The target was a DUF6894 family protein from Sphingomonas.

Target sequence: MPRYRLHLRNEHIDSPDQEGVDLPDLHAARAMAVAGIRDVLAHEVQKGAIDLRGHVDITDDSGGVLETIQFRNAALVIGDSRPQSD

Starting nanobody, numbered sequentially along the chain: QVQLQESGGGLVQPGGSLRLSCAASGSVSNIYEMGWYRQAPGKQREQVATINKGGGTSYADSVKGRFTISRDNAKNTVYLQMNSLKPEDTAVYYCNAYRFTLGRFFPNSWGQGTQVTVSS

Here is the predicted structure of the unmutated complex.
Amino acid sequence: MPRYRLHLRNEHIDSPDQEGVDLPDLHAARAMAVAGIRDVLAHEVQKGAIDLRGHVDITDDSGGVLETIQFRNAALVIGDSRPQSD
Amino acid sequence: QVQLQESGGGLVQPGGSLRLSCAASGSVSNIYEMGWYRQAPGKQREQVATINKGGGTSYADSVKGRFTISRDNAKNTVYLQMNSLKPEDTAVYYCNAYRFTLGRFFPNSWGQGTQVTVSS
């Protein structure tokens, strides 16, 4: 099984994954990264904040970045929208 | 695991100040957030103040404007400056941390805490 590392990052936060995890493929690594981001978002919501800044970098064991998952893309925001320019 | 050592508690008069320290050692690179919690006799433990790696802070309403959390990244230490102390602040103060590793987000184990007593 390939080994992946899931690093939590933004401009001011760097939480490297120094252990890594063996997963069948990148799809499994992406699912794990999304679940981990949602855990962080839930923790911050308990403190009264929805903070979408940040991302997880999924790397192979040699440090090559395979995919980057943005916090803003790990959960669908519904309800209180501002006009979007996209 | 991360080992956390609290210090700085004591006995003070109302209106006084204390500064608590929490030094982290062990797997400190995985720490996402550190914070202070307190528990008075017969009450549930409550969050007092937290600070994350990016410098973001959160405070309980009962301490806003009186308490300040700060971090020294070089020493892996967080501080709680407690000003204008009230008898209601009397409690055991605990440091804790939330870690992010292996795609998981979870709290560390609790320590013994440090006693803060504000005598009327």
């Amino acid at each position: 099984m390939p080994r992946y590392r899931l690093h939590l990052r933004n401009e001011h936060i760097d939480s490297p994954d120094q252990e890594g995890v063996d997963l069948p493929d990148l799809h499994a690594a992406r699912a794990m990264a999304v679940a981990g981001i949602r855990d962080v978002l839930a923790h911050e919501v308990q403190k009264g904040a929805i903070d979408l800044r940040g991302h997880v970098d999924i790397t192979d064991d040699s440090g090559g970045v395979l995919e980057t998952i943005q916090f803003r893309n790990a959960a669908l925001v519904i309800g209180d929208s501002r006009p979007q320019s996209d | 695991q991360v080992q956390l050592q609290e210090s700085g508690g004591g006995l003070v008069q109302p209106g006084g100040s204390l500064r608590l320290s929490c030094a982290a050692s062990g797997s400190v690179s995985n720490i996402y957030e550190m914070g202070w919690y307190r528990q008075a006799p017969g009450k549930q433990r409550e969050q007092v103040a937290t600070i994350n790696k990016g410098g973001g802070t959160s405070y309980a309403d009962s301490v806003k404007g009186r308490f300040t959390i700060s971090r020294d990244n070089a020493k892996n230490t967080v501080y709680l400056q407690m000003n204008s102390l009230k008898p209601e602040d009397t409690a055991v103060y605990y440091c804790n941390a939330y870690r992010f590793t292996l795609g998981r987000f979870f709290p560390n184990s609790w320590g013994q805490g440090t006693q803060v007593t504000v005598s009327s």

All structures and binding effects described here were computed predictions, not laboratory measurements.

## Mutant 1: Ser29 and Asn30

Changing the binder's serine 29 to arginine and asparagine 30 to phenylalanine lowered predicted affinity. Both original CDR1 residues had brushed the target's loop at Ser15 and Pro16, and the mutant could not be placed reliably. Larger side chains may have fitted poorly there. The starting design remained the baseline.

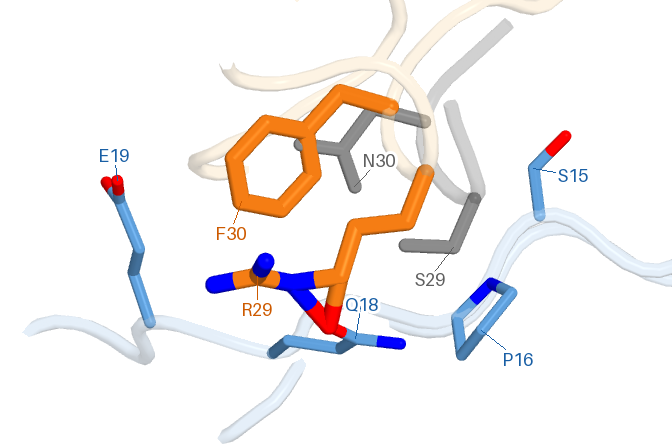
Serine 29 to arginine and asparagine 30 to phenylalanine near target Ser15, Pro16 and Gln18, with old side chains gray, new ones orange and target residues blue. Here and below, any dashes link polar atoms that lie close in one sampled model; the text follows the consensus of the predictions, so the two can differ.

## Mutant 2: Tyr32

The substitution of tyrosine 32 to glutamate caused a large predicted loss. This CDR1 tyrosine had rested against target Leu8, Ile13 and Val40 and hydrogen-bonded to Glu44. No dependable binding mode emerged for the mutant, probably because a carboxylate suited neither the hydrophobic patch nor its acidic neighbor.

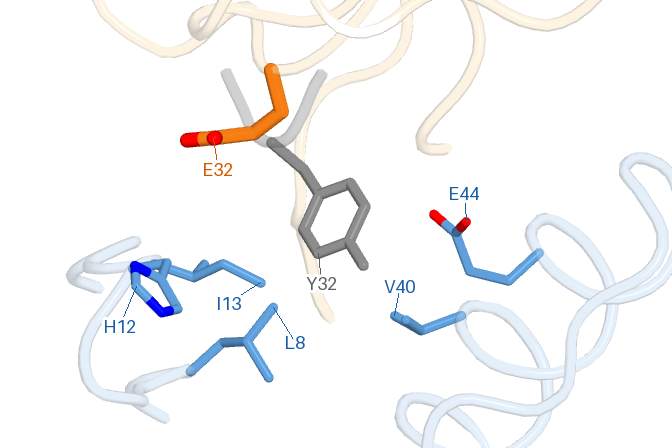
Tyrosine 32 to glutamate beside target Leu8, Ile13, Val40 and Glu44.

## Mutant 3: Ser58

With serine 58 changed to glycine, the nanobody was predicted to bind worse. The CDR2 serine had only grazed target Lys47, and the mutant's placement was uncertain. So slight a contact did not explain the loss.

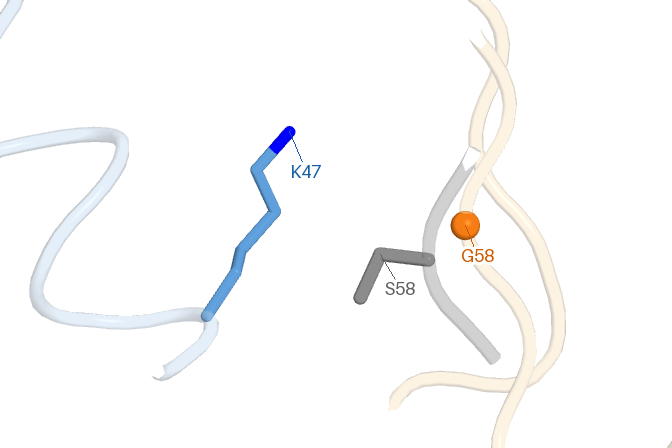
Serine 58 to glycine near target Lys47.

## Mutant 4: Ser29

Serine 29 to lysine weakened the modelled interaction. The serine had lain lightly against target Ser15, Pro16 and Gln18, whereas the mutant had no well-defined position. Together with the earlier arginine, this suggested that long, positive side chains were unwelcome here.

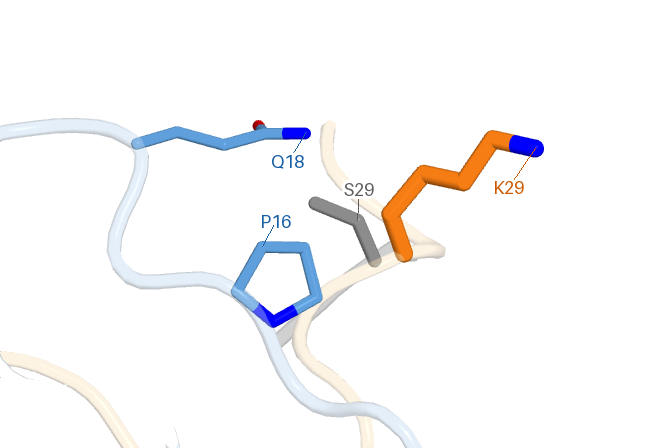
Serine 29 to lysine beside target Pro16 and Gln18.

## Mutant 5: Thr101

Predicted affinity decreased on changing threonine 101 to glutamate. The CDR3 threonine had just reached target Asp17, so repulsion between acids was a plausible cause, although the mutant complex was too uncertain to show it.

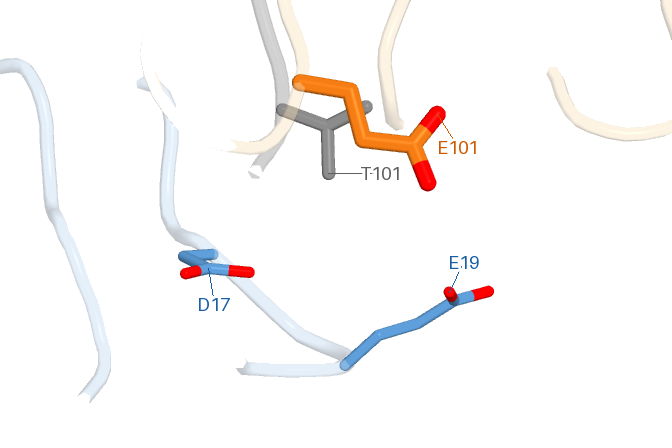
Threonine 101 to glutamate near target Asp17 and Glu19.

## Mutant 6: Glu33

Glutamate 33 to threonine made the modelled interaction much weaker. Despite lying near the target's acidic Glu44, this CDR1 glutamate had formed a salt bridge with target Lys47 and had both packed against and hydrogen-bonded to His43. The mutant found no reliable orientation, presumably because threonine lacked the necessary reach and charge.

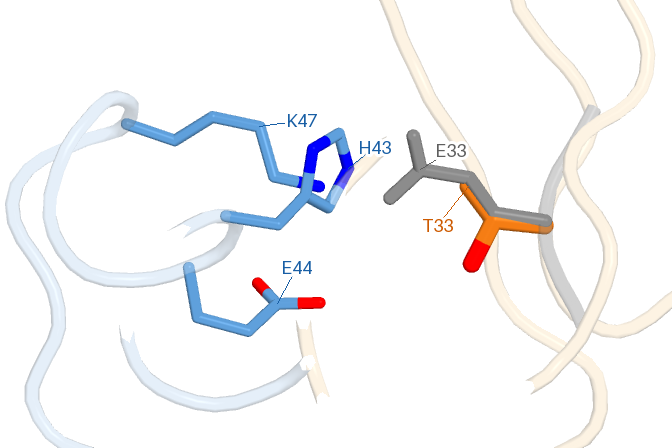
Glutamate 33 to threonine, superimposed on the baseline pose, with target His43, Glu44 and Lys47.

## Mutant 7: Thr50

Changing threonine 50 to isoleucine brought a predicted loss. The CDR2 threonine had hydrogen-bonded to target Lys47, which a hydrocarbon side chain could not do. That likely mattered, though the mutant's own contacts could not be established.

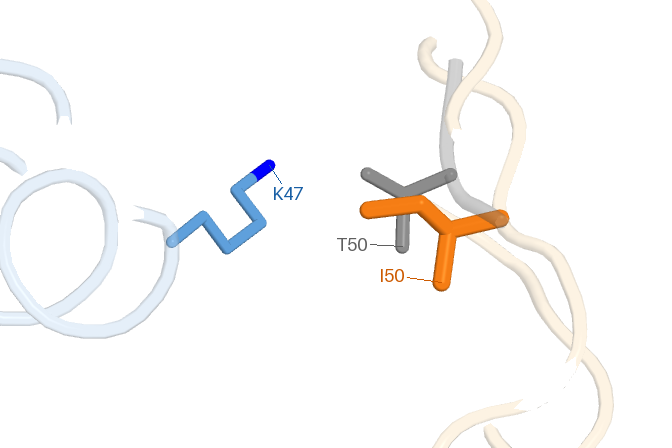
Threonine 50 to isoleucine beside target Lys47.

## Mutant 8: Ser29 and Phe100

A mutant combining serine 29 to lysine with phenylalanine 100 to histidine was predicted to bind worse. Phe100 in CDR3 had lain against target Leu8, Gly36 and Val40, and the mutant gave no trustworthy complex. Polar histidine may have suited that surface poorly, but the lysine had already been unfavorable alone.

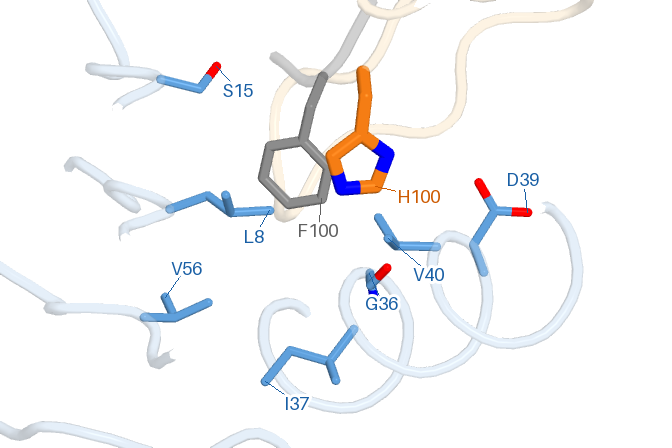
Phenylalanine 100 to histidine among target Leu8, Gly36, Val40 and Val56.

## Mutant 9: Tyr98 and Phe105

Tyrosine 98 to tryptophan, together with phenylalanine 105 to aspartate, increased predicted affinity. In CDR3, Tyr98 had packed only against target His43, while Phe105 covered Asp39, Val40 and His43 on the same helix. The larger Trp98 now spanned that stretch, and Asp105 made no lasting contact. Binder Glu33, Thr50 and Ser58 also gained packing against target Lys47. The tryptophan appeared to take over the phenylalanine's role, although neither substitution was tested alone. Both entered the baseline.

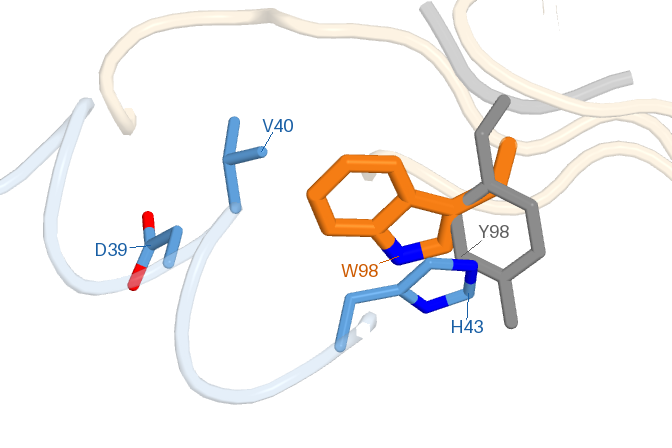
Tyrosine 98 to tryptophan against target Asp39, Val40 and His43.

## Mutant 10: Tyr32 and Asn52

Predicted affinity was lower after changing tyrosine 32 to phenylalanine and asparagine 52 to phenylalanine. Both original side chains had hydrogen-bonded to target Glu44. Phe32 preserved the tyrosine's packing and Phe52 leaned on target Glu44 and Lys47, but those bonds disappeared. Surrounding a carboxylate with nonpolar rings while removing its partners was probably costly.

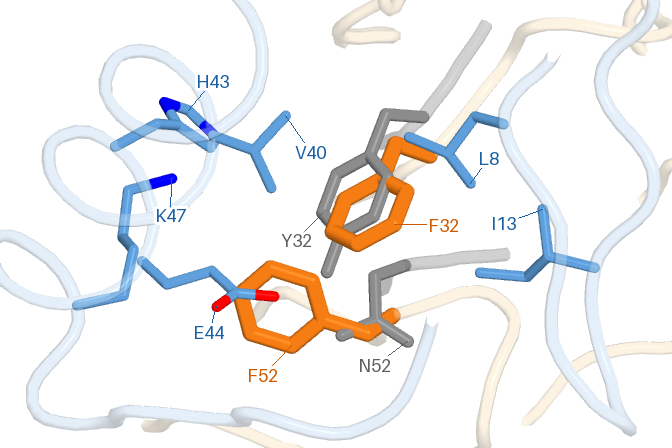
Tyrosine 32 to phenylalanine and asparagine 52 to phenylalanine near target Val40, Glu44 and Lys47.

## Mutant 11: Lys53 and Phe100

Lysine 53 to serine and phenylalanine 100 to methionine jointly strengthened the modelled interaction. Lys53 in CDR2 had simply rested on target Ile13. Ser53 kept that contact, hydrogen-bonded to target Asn10 and paired backbone to backbone with Ile13, perhaps because its small size let the loops approach. Met100 retained packing against target Gly36, Val40 and Val56, but not Leu8.

Elsewhere, binder Ser27 and Ser29 gained hydrogen bonds to target Glu19 and the Gln18 backbone, respectively, while binder Tyr32 lost its bond to Glu44. The substitutions' contributions could not be separated, and both were carried forward.

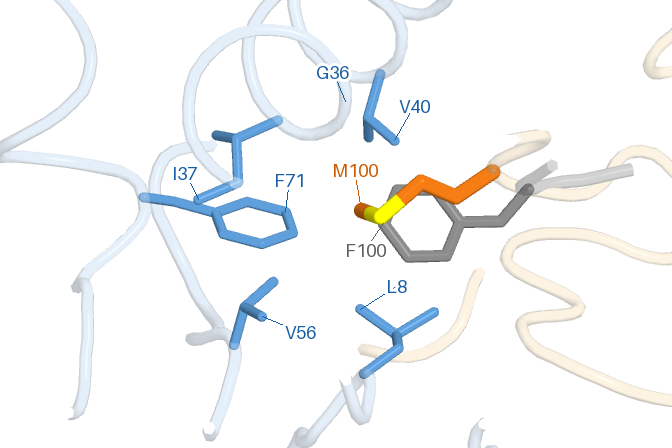
Phenylalanine 100 to methionine among target Leu8, Gly36, Val40 and Val56.

## Mutant 12: Asp105

Reverting aspartate 105 to phenylalanine sharply decreased predicted affinity. The aspartate had no persistent target contact to lose, yet the mutant could not be positioned with confidence. Since phenylalanine had been accommodated alongside Tyr98, it may now have competed with the binder's bulkier Trp98 for the same surface.

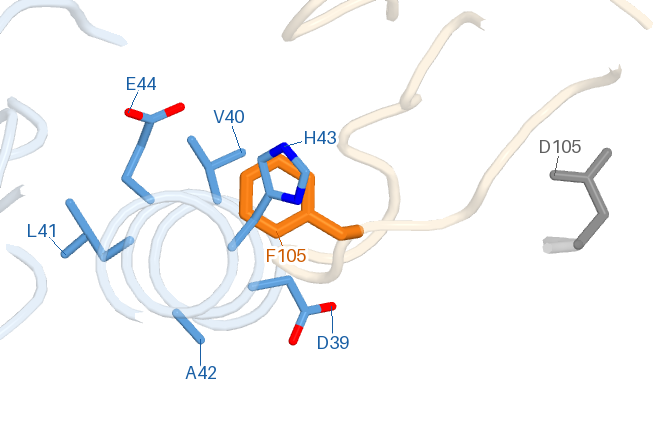
Aspartate 105 to phenylalanine, superimposed on the baseline pose, near target Asp39, Val40 and His43.

## Mutant 13: Arg104

The change of arginine 104 to tyrosine produced a predicted loss. This CDR3 arginine had formed salt bridges with target Asp17 and Glu19, whereas tyrosine merely skimmed Val21. A backbone hydrogen bond between binder Asn30 and target Pro16 also vanished. Losing the pairing with the acidic loop was the likely cause.

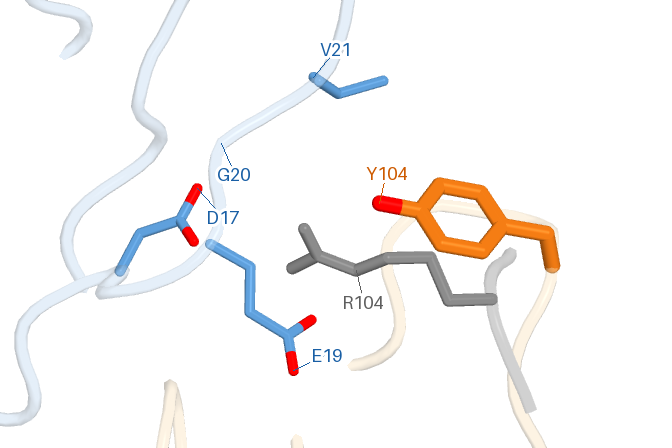
Arginine 104 to tyrosine beside target Asp17, Glu19 and Val21.

## Mutant 14: Gly54 and Arg104

The modelled interaction became weaker with glycine 54 to histidine and arginine 104 to lysine. The backbone of binder Gly54 had hydrogen-bonded to target His12 and Arg53; histidine instead packed against Asn10 and Arg53 and bonded to the latter's backbone. Lys104 kept the positive charge but lost the salt bridges, only grazing target Gly20 and Val21. Arginine's reach and forked tip may therefore have mattered, though the histidine could also have contributed.

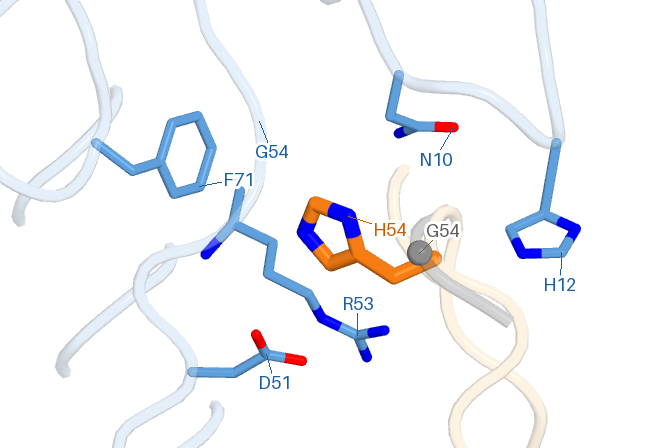
Binder glycine 54 to histidine near target Asn10, His12 and Arg53.

## Mutant 15: Tyr32 and Gly54

With tyrosine 32 changed to leucine and glycine 54 to tyrosine, the nanobody was predicted to bind far worse. Leu32 still met target Leu8 and Val40 but no longer reached His43 or Glu44. Tyr54 exchanged glycine's backbone bonds for a hydrogen bond to target Asn10 and packing against Asn10, His12 and Ile13. Binder Ser27 and Asn30 also lost hydrogen bonds, suggesting that the pair had disturbed CDR1 more widely.

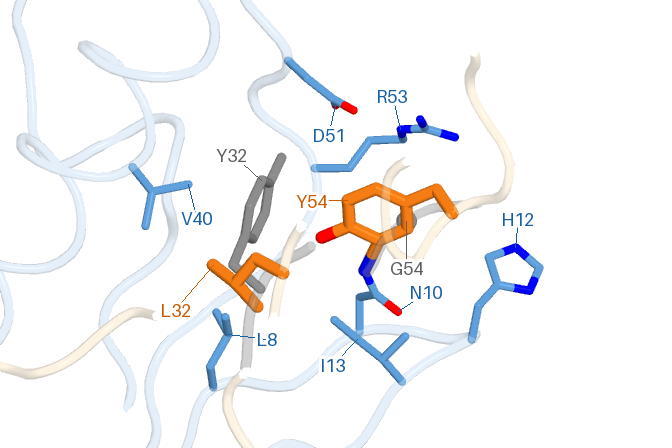
Tyrosine 32 to leucine and glycine 54 to tyrosine with target Leu8, Asn10, His12, Ile13 and Val40.

## Mutant 16: Met100

Methionine 100 to glutamate left predicted affinity much lower. Glutamate still touched target Gly36 and Val40, but lost Val56 and brought its charge close to Asp39. Binder Ser27 and Ser29 lost contacts too. Placing an acid in a hydrophobic site, beside another acid, probably accounted for the penalty.

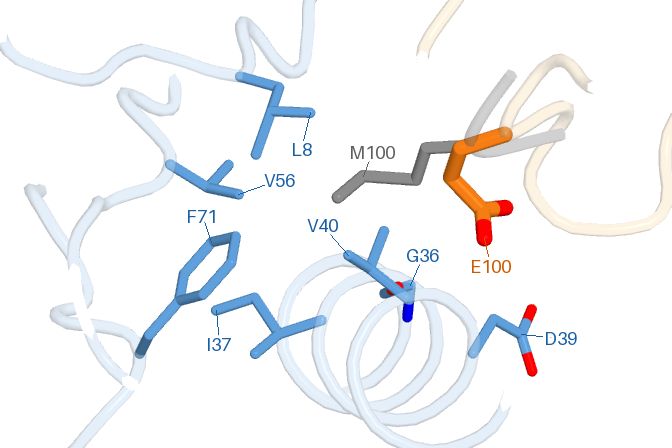
Methionine 100 to glutamate among target Gly36, Asp39, Val40 and Val56.

## Mutant 17: Leu102

Leucine 102 to glycine gave a predicted gain. The CDR3 leucine had packed against target Leu6 and Met32, while glycine only brushed Met32, Ala35, Gly36 and Asp39. However, binder Met100 now reached target Leu8, binder Arg104 packed against Val21, and binder Ser53 added a backbone bond to His12. Removing the side chain may have let the nanobody settle more favorably, outweighing the lost salt bridges from its Arg99 and Arg104 to target Glu19. This mutant became the baseline.

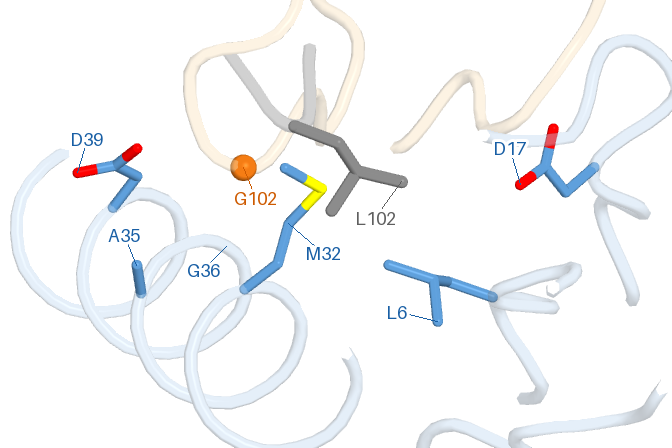
Leucine 102 to glycine near target Leu6, Met32, Ala35 and Gly36.

## Mutant 18: Arg104 and Asp105

Combining arginine 104 to valine with aspartate 105 to phenylalanine caused a large predicted loss. Arg104 had formed a salt bridge with target Asp17 and lain against Val21 and Met32; valine held no stable contact. Phe105 returned to target Asp39, Val40 and His43, the nanobody shifted, and its CDR1 contacts rearranged. Both the missing arginine and crowding of binder Trp98 were plausible causes.

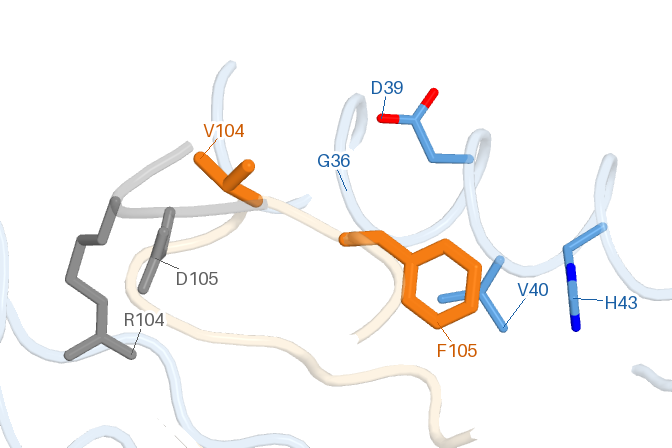
Arginine 104 to valine and aspartate 105 to phenylalanine near target Asp39, Val40 and His43, with the old binder superimposed on the new pose.

## The resulting design

Mutant 17 was the best overall, carrying lysine 53 to serine, tyrosine 98 to tryptophan, phenylalanine 100 to methionine, leucine 102 to glycine and phenylalanine 105 to aspartate. It was predicted to bind far better than the starting nanobody, with moderate confidence in the modelled interface.

Final sequence: QVQLQESGGGLVQPGGSLRLSCAASGSVSNIYEMGWYRQAPGKQREQVATINSGGGTSYADSVKGRFTISRDNAKNTVYLQMNSLKPEDTAVYYCNAWRMTGGRDFPNSWGQGTQVTVSS

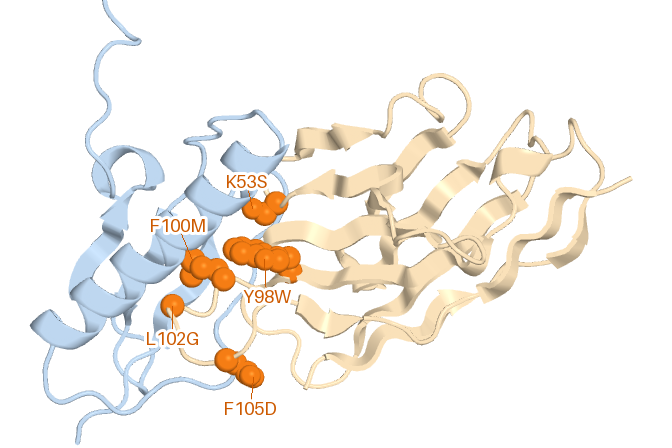
The final complex, with the target pale blue, the binder pale orange and side chains differing from the start as orange spheres.

The predictions favored a hydrophobic center, with binder Tyr32, Trp98 and Met100 together covering target Leu8 and the helix face from Gly36 to His43. Around it they favored matched polar groups: binder Glu33 and Thr50 for target Lys47, and binder Arg104 for the acidic loop at Asp17. Small binder residues at 29, 30, 53 and 54 hydrogen-bonded to the target's loops, often through backbone atoms, and glycine was preferred to leucine at 102. Support for Ser53, Trp98 and Met100 over the starting residues came only from paired substitutions.

On the binder, the predictions disfavored glutamate at 32, 100 or 101, glycine at 58, long basic side chains at 29, and phenylalanine at 105 once Trp98 was present. Predicted affinity also fell in every mutant that enlarged Gly54, replaced Tyr32 or Arg104, or removed the polar groups of Glu33, Thr50 or Asn52.